Interviewer: The target is xanthine-guanine phosphoribosyltransferase: MSKKYIVTWDMLQIYARELAQKLLPVNQWKGIIAVSRGGLIPSALLARELNIRFVDTICVSSYDHNRLRDLKILKYAAGNSSQIIIVDDLVDTGGTGKIIRNLYPKAKFVTIFAKPMGKLLVDEYIIDIPQKVWIEQPWDMGVTYQSPLVRDL

The starting design is a 94-residue minibinder: MTEEEREERVRRLFPGLYRLIVRVLSRARGAGRLSERDYEFLYGILLRTIASAPVYYPEAFQNELAALYRILRKAGLTEEEAADLIDGVGAVYN

Computed backbone of the complex, before any changes:
């Protein structure tokens, strides 16, 4: 039914370069806020391409063992400014995107990938992905999916 | 593996492809279609793709080739130049 879209490390570097090109000129920006965890690697790549030294994080997690849509902010970042770029790897159903838009309405919100249900919540993205396609990020991939050393218990 | 070690490995194992990459990118730069910074970026990513080909799934490699084609065209390579590079890199995988 659903297919996978397998992403390599090199693909992330390519797409981050393309995204950086859409964010020129760089003098309009004061910093980047990464949406942890998915935005961390895209943010590092983007910060390098744009030569932006200020990078902070907003940490969002989901609780879904009893409720499927609870999103919690574990750590806020200061930066509701039009000079701030907020970065995530993808916007899917838009749960995180809605939180970002509510908390940081002035900031530029960008991703690498966007699915139809969430793409209206981002200002820039590079790759459209169909809603039911699973994106397999390179940090989850070896020869096959690699479980993290520490699993949820 | 350092970038120098990667370059030497690609040059040794795929000398024709290496020469094609250098020739195509240098011609585009010389014609003013490719900046020096884009040359360096594209050169690096092409060599990394070749060196990484043995560890990719076929689908992952095809996705990377599509991403490479996209940025080669956006950087200033013609359709024919981008296709020649992608065909050459694709053949590495078998």
């Amino acid at each position: 039914m659903s297919k996978k879209y397998i992403v390599t490390w090199d693909m992330l570097q390519i797409y981050a370069r393309e995204l950086a090109q859409k964010l020129l000129p760089v003098n309009q920006w004061k910093g980047i806020i990464a949406v942890s965890r998915g935005g961390l690697i895209p943010s590092a790549l983007l910060a390098r391409e744009l030569n932006i030294r200020f990078v902070d994080t907003i940490c969002v997690s989901s609780y879904d063992h009893n409720r499927l849509r609870d999103l919690k902010i574990l750590k806020y970042a200061a930066g509701n400014s039009s000079q701030i770029i907020i970065v995530d790897d993808l916007v899917d159903t838009g749960g995180t995107g809605k939180i970002i838009r509510n908390l940081y309405p002035k900031a530029k919100f960008v991703t690498i990938f966007a699915k139809p249900m969430g793409k209206l919540l981002v200002d820039e993205y590079i790759i459209d992905i169909p809603q039911k396609v699973w994106i397999e990020q390179p940090w989850d991939m070896g020869v096959t999916y690699q479980s993290p050393l520490v699993r949820d218990l | 593996m350092t970038e120098e070690e990667r370059e030497e490995r690609v040059r040794r194992l795929f000398p024709g492809l290496y020469r094609l990459i250098v020739r195509v990118l240098s011609r585009a730069r010389g014609a003013g279609r490719l900046s020096e910074r884009d040359y360096e970026f594209l050169y690096g990513i092409l060599l990394r793709t070749i060196a990484s080909a043995p560890v990719y799934y076929p689908e992952a490699f095809q996705n990377e080739l599509a991403a490479l084609y996209r940025i080669l065209r956006k950087a200033g390579l013609t359709e024919e130049e981008a296709a020649d590079l992608i065909d050459g890199v694709g053949a590495v995988y078998n």

How does it sit?

Designer: Every structure and binding effect here is computed, not measured. Binder helices 3 and 4 lie against a target helix, with F41, I45, A67, L68 and I71 around the target's I14. Nearby, binder D38 pairs with target R17, R48 with target D10, and R70 and K74 with target E18. The binder's connecting loop reaches the target's I6 and T8.

Interviewer: What does I45->D + A60->Q do?

Designer: Predicted binding is far weaker, with no reliable pose. In the starting design, I45 rests against target D10 and I14, and A60 against target I6. Aspartate would trade a hydrophobic contact for repulsion from D10, though either mutation could be responsible.

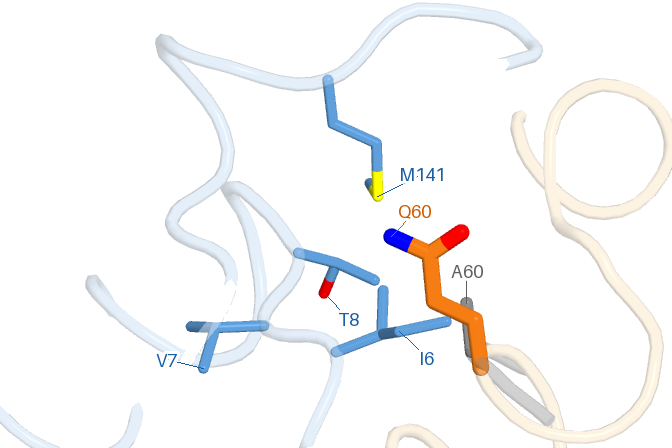
A60->Q overlaid on the starting pose, with the old side chain gray, the new one orange, and target I6, V7, T8 and M141 blue. Dashes in these pictures mark polar contacts in a single prediction; the text counts only contacts that most of the models share.

Interviewer: And T49->R + E64->D?

Designer: This pair is expected to reduce affinity sharply, and its placement is uncertain. T49 only grazes target D10, while E64 hydrogen-bonds to target T8 and lies against D10 and M11. The shorter aspartate may not reach T8, but the arginine's effect cannot be separated out.

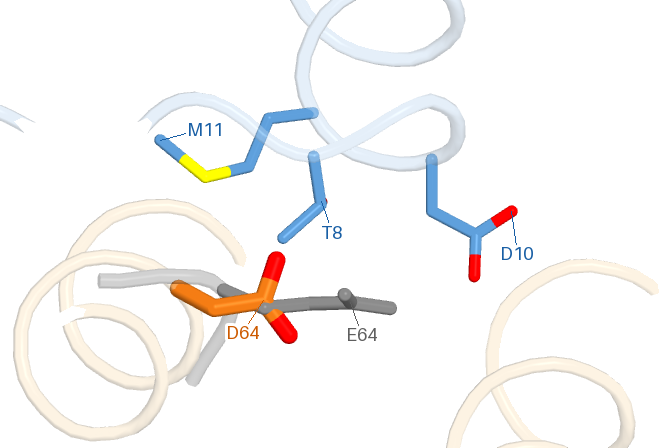
E64->D on the starting pose, beside target T8, D10 and M11.

Interviewer: How about S52->G + A67->L?

Designer: It is predicted to impair binding severely, leaving no dependable pose. S52 hardly meets target D10, whereas A67 nestles against target I14 and Y15. Leucine may crowd that spot, and glycine may loosen helix 3.

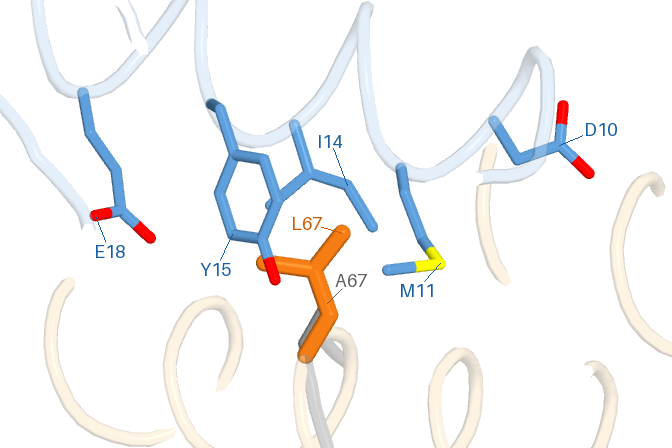
A67->L on the starting pose, near target M11, I14 and Y15.

Interviewer: What happens with F41->D?

Designer: The variant is predicted to bind far more weakly. From helix 3, F41 covers target Q13, I14 and R17. No clear pose emerges with aspartate, presumably because a small charged group cannot replace the ring's broad contact.

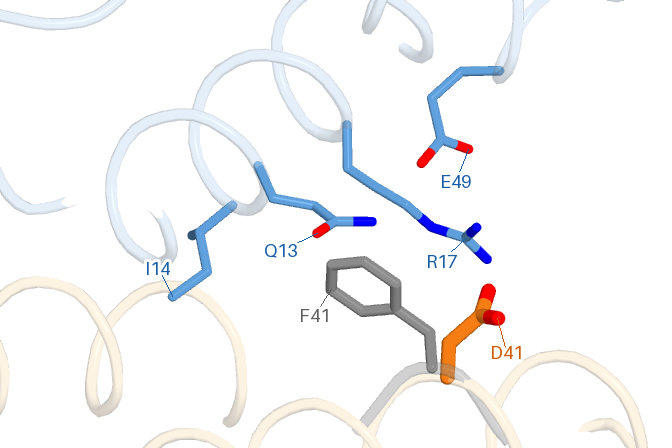
F41->D on the starting pose, facing target Q13, I14 and R17.

Interviewer: And D38->L, a helical turn away?

Designer: The modelled interface deteriorates badly, and the binder cannot be placed reliably. D38 forms a salt bridge with target R17, which leucine cannot do, so that charge pair probably helps anchor helix 3.

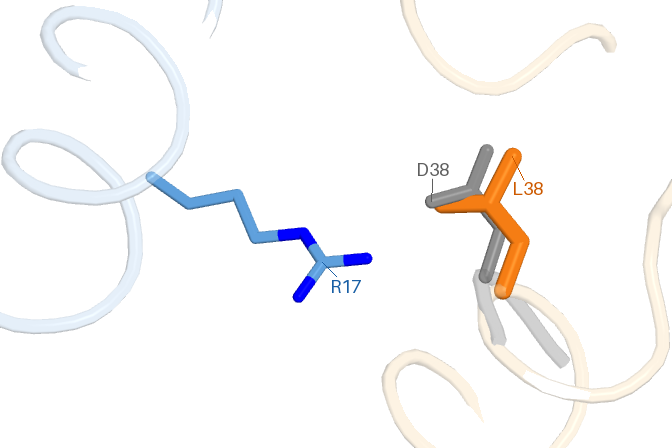
D38->L on the starting pose, beside target R17.

Interviewer: What about I71->Y, on helix 4?

Designer: It is expected to enhance affinity, and this variant becomes the incumbent, the best design so far. Tyrosine keeps isoleucine's contacts with target I14 and R17, reaches E18, and hydrogen-bonds to R17 and Q21. A ring with a polar tip seems to suit this border between hydrophobic and polar surface, even though I45 loses touch with target D10, and A67 with target I14.

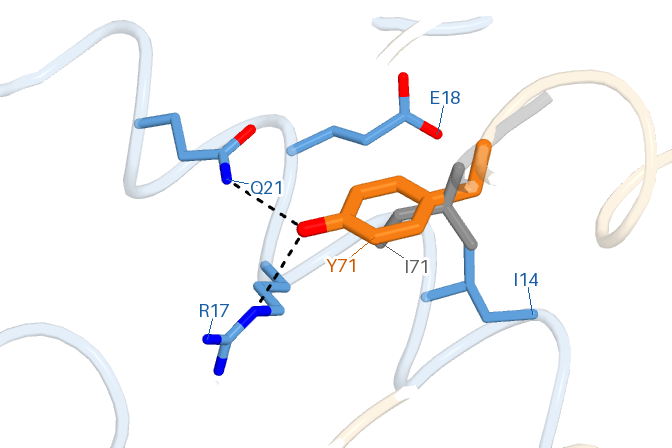
I71->Y among target I14, R17, E18 and Q21.

Interviewer: How does L68->T compare with that?

Designer: Predicted binding is essentially unchanged, so the incumbent stays. Leucine leans on target I14, which threonine only brushes. I45 regains target D10, while Y71 loses its hydrogen bond to target R17, and these shifts may balance out.

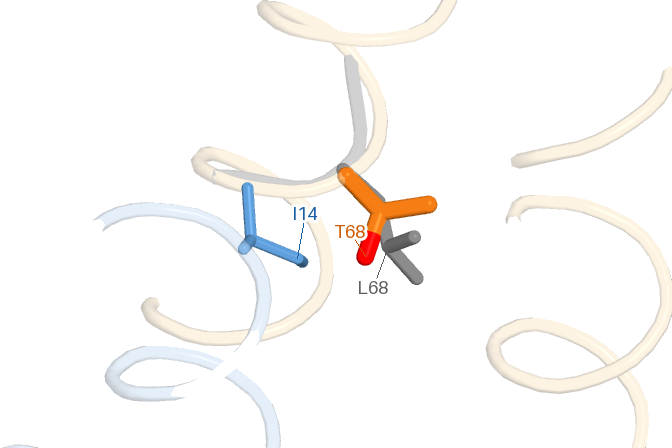
L68->T beside target I14.

Interviewer: What does R37->S do on helix 3?

Designer: This mutation is predicted to improve binding and is carried forward. The arginine scarcely contacts target R17, whereas serine hydrogen-bonds to it through both backbone and side chain. Removing a positive charge near R17 may also help. Elsewhere, R70 settles against target E18, and Y71 against target Q21.

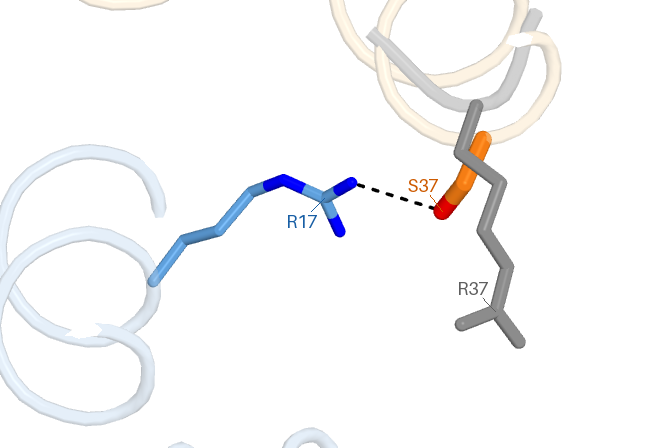
R37->S next to target R17.

Interviewer: And Y57->S + L68->T?

Designer: Predicted binding is stronger, making this the new incumbent. By this stage, the loop's Y57 rests only on target I6, and L68 on target I14. Both replacements nearly give up those contacts. E64 gains packing with target T8, but R48 loses its hydrogen bond to target Q13, and A60 leaves target I6. L68->T alone is neutral in an earlier background, which points to serine or the combination, but the contacts do not explain the gain.

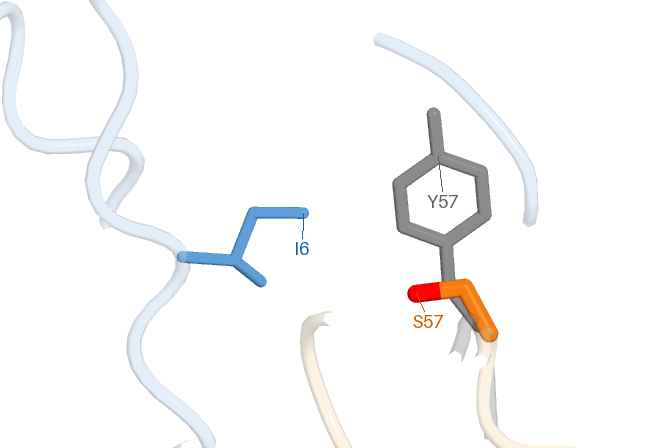
Y57->S beside target I6.

Interviewer: How does R70->Y fare?

Designer: It is expected to reduce affinity greatly, with no trustworthy pose. From helix 4, R70 forms a salt bridge with target E18, lies against I127 and hydrogen-bonds to the backbone of I126. Tyrosine probably lacks the charge and flexibility to serve all these partners.

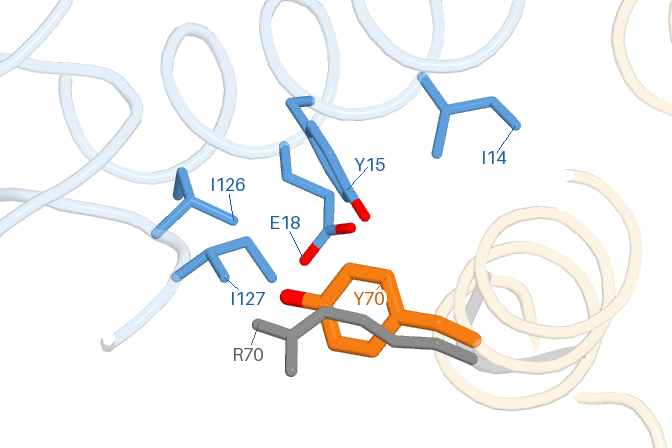
R70->Y on the incumbent's pose, near target E18, I126 and I127.

Interviewer: What about F41->Y + Y56->S?

Designer: Modelled binding is much weaker, and the pose is unresolved. Tyrosine adds a hydroxyl where F41 fits against target Q13, I14 and R17, while serine removes the loop's ring from target T8. Either change could be costly.

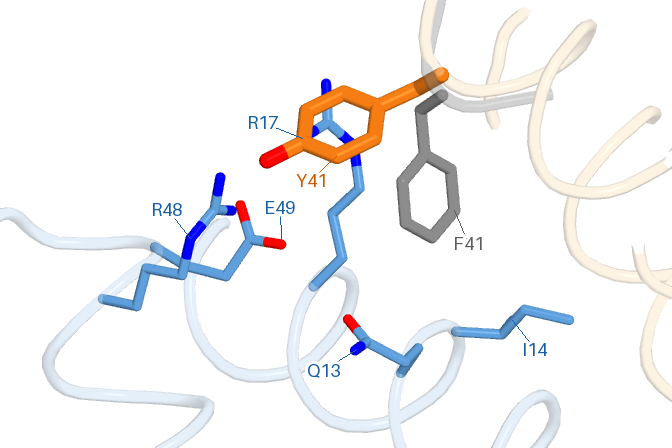
F41->Y on the incumbent's pose, facing target Q13, I14 and R17.

Interviewer: And F41->V alone?

Designer: That is predicted to impair binding heavily, with no convincing placement. Valine is hydrophobic but probably too short to span target Q13, I14 and R17 as phenylalanine does, and it is less comfortable in a helix.

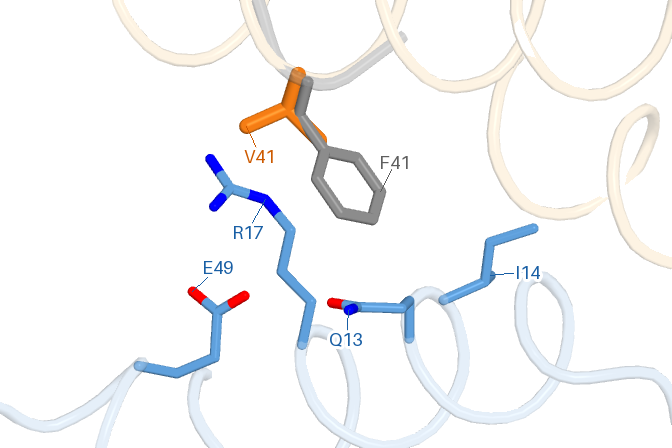
F41->V on the incumbent's pose, near target Q13, I14 and R17.

Interviewer: What comes of T68->Y?

Designer: The variant is predicted to bind more weakly. Where threonine just skims target I14, tyrosine contacts I14 and D10 and hydrogen-bonds to D10. A60 also regains target I6. However, R48 loses packing with target D10, and R70 loses both its packing with target E18 and its bond to the I126 backbone. The larger ring may gain local contacts by displacing more valuable ones.

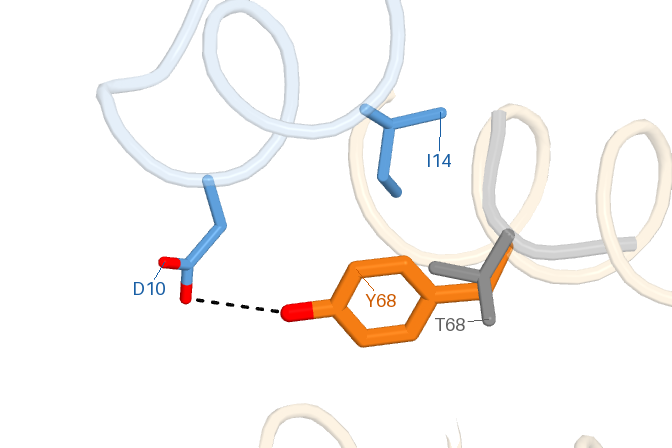
T68->Y beside target D10 and I14.

Interviewer: How about F41->W + N63->W?

Designer: The modelled interface deteriorates severely, with no settled pose. N63, on helix 4, touches target Y5 and M11 and hydrogen-bonds to the backbone of I6. Tryptophan could break that bond or overfill F41's place by target I14, and this pair cannot tell us which.

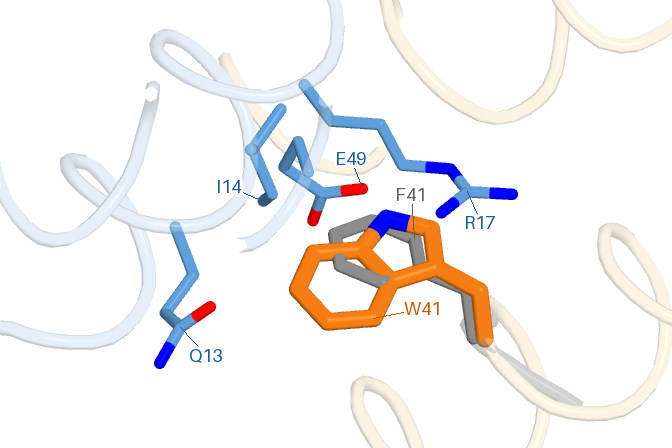
F41->W on the incumbent's pose, facing target Q13, I14 and R17.

Interviewer: And F41->K + R48->K?

Designer: Predicted binding is far weaker, and the placement is unreliable. Lysine at 41 replaces the ring with a positive charge near target R17. At 48 it keeps the charge but may not reproduce arginine's fit against target D10. Both could contribute.

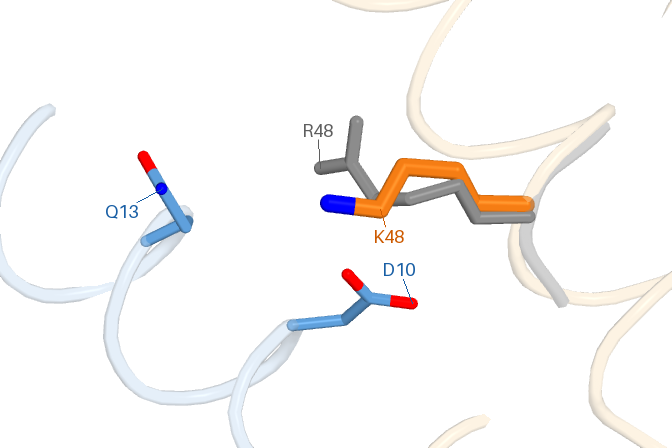
R48->K on the incumbent's pose, beside target D10 and Q13.

Interviewer: What does E59->W + A67->M do?

Designer: It is expected to reduce affinity steeply, leaving the pose in doubt. On helix 4, E59 meets target I6 and A67 meets target Y15. As with leucine, methionine may be too large for position 67, though neither appears as a single mutation.

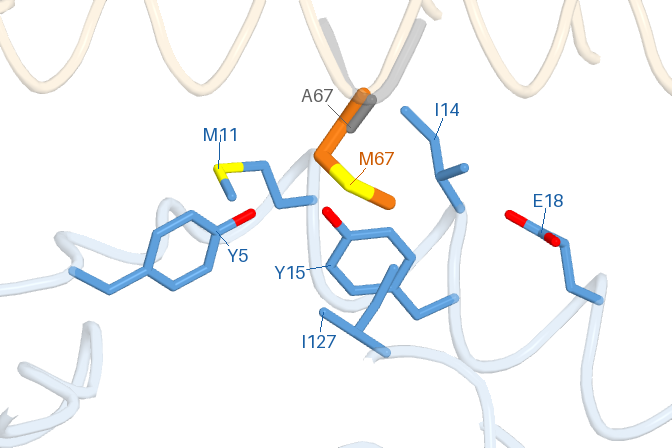
A67->M on the incumbent's pose, near target M11, I14 and Y15.

Interviewer: What about T68->R?

Designer: This variant is predicted to bind much more weakly and has no clear pose. Threonine makes only a glancing contact with target I14, so the likely problem is arginine's bulk and charge beside that hydrophobic residue.

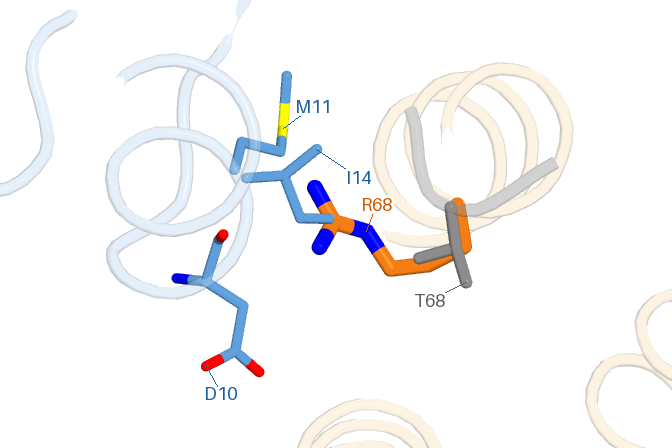
T68->R on the incumbent's pose, beside target D10, M11 and I14.

Interviewer: And I45->R + R48->V?

Designer: Together they are predicted to impair binding greatly, with no reliable placement. Arginine puts a charge where I45 lies against target D10 and I14, and valine removes R48's salt bridge to D10. Either could unseat helix 3.

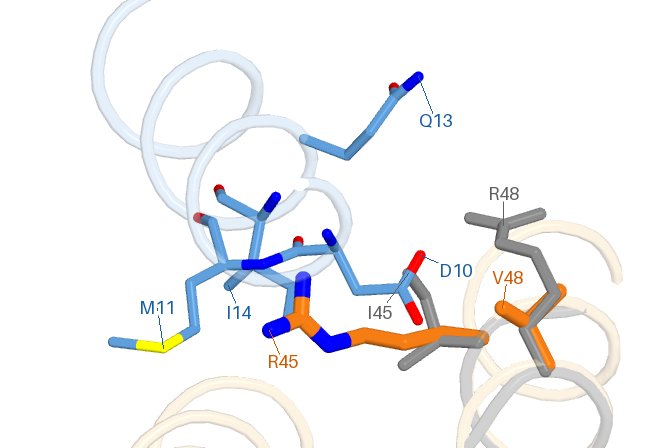
I45->R + R48->V on the incumbent's pose, near target D10, Q13 and I14.

Interviewer: Which design comes out best overall?

Designer: The one carrying R37->S + Y57->S + L68->T + I71->Y, which is predicted to bind far more tightly than the start and has a confidently modelled interface: MTEEEREERVRRLFPGLYRLIVRVLSRARGAGRLSESDYEFLYGILLRTIASAPVYSPEAFQNELAATYRYLRKAGLTEEEAADLIDGVGAVYN

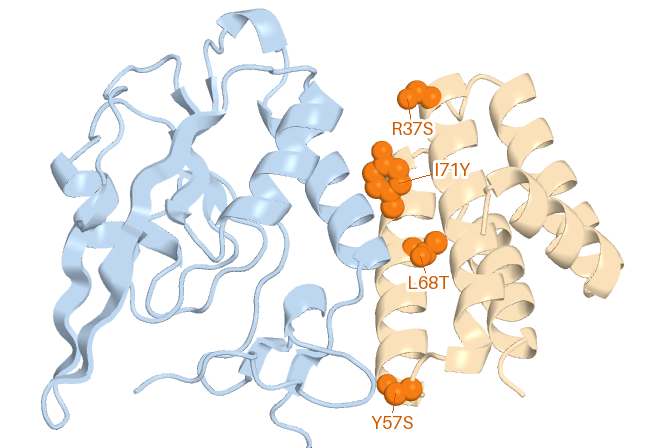
The final complex, with the target pale blue, the binder pale orange and the side chains that differ from the start as orange spheres.

Interviewer: What does this target want from a binder?

Designer: The predictions favor hydrophobic cover over the target's I14, surrounded by matching polar groups. Binder F41, I45 and Y71 supply the cover, and Y71 also hydrogen-bonds to target R17 and Q21. Around them, the models favor a small polar S37 and an acidic D38 facing target R17, and arginines at 48 and 70 facing target D10 and E18. N63 and E64 hydrogen-bond to the target's I6 backbone and T8. The evidence for binder positions 45, 48, 63 and 64 comes only from contacts and paired mutations, as does the case for keeping 57 and 67 small.

The predictions argue against replacing F41, removing the charges at 38 or 70, or putting tyrosine or arginine at 68, where leucine and threonine both fit. A new contact seems worthwhile only when it outweighs what it disturbs elsewhere.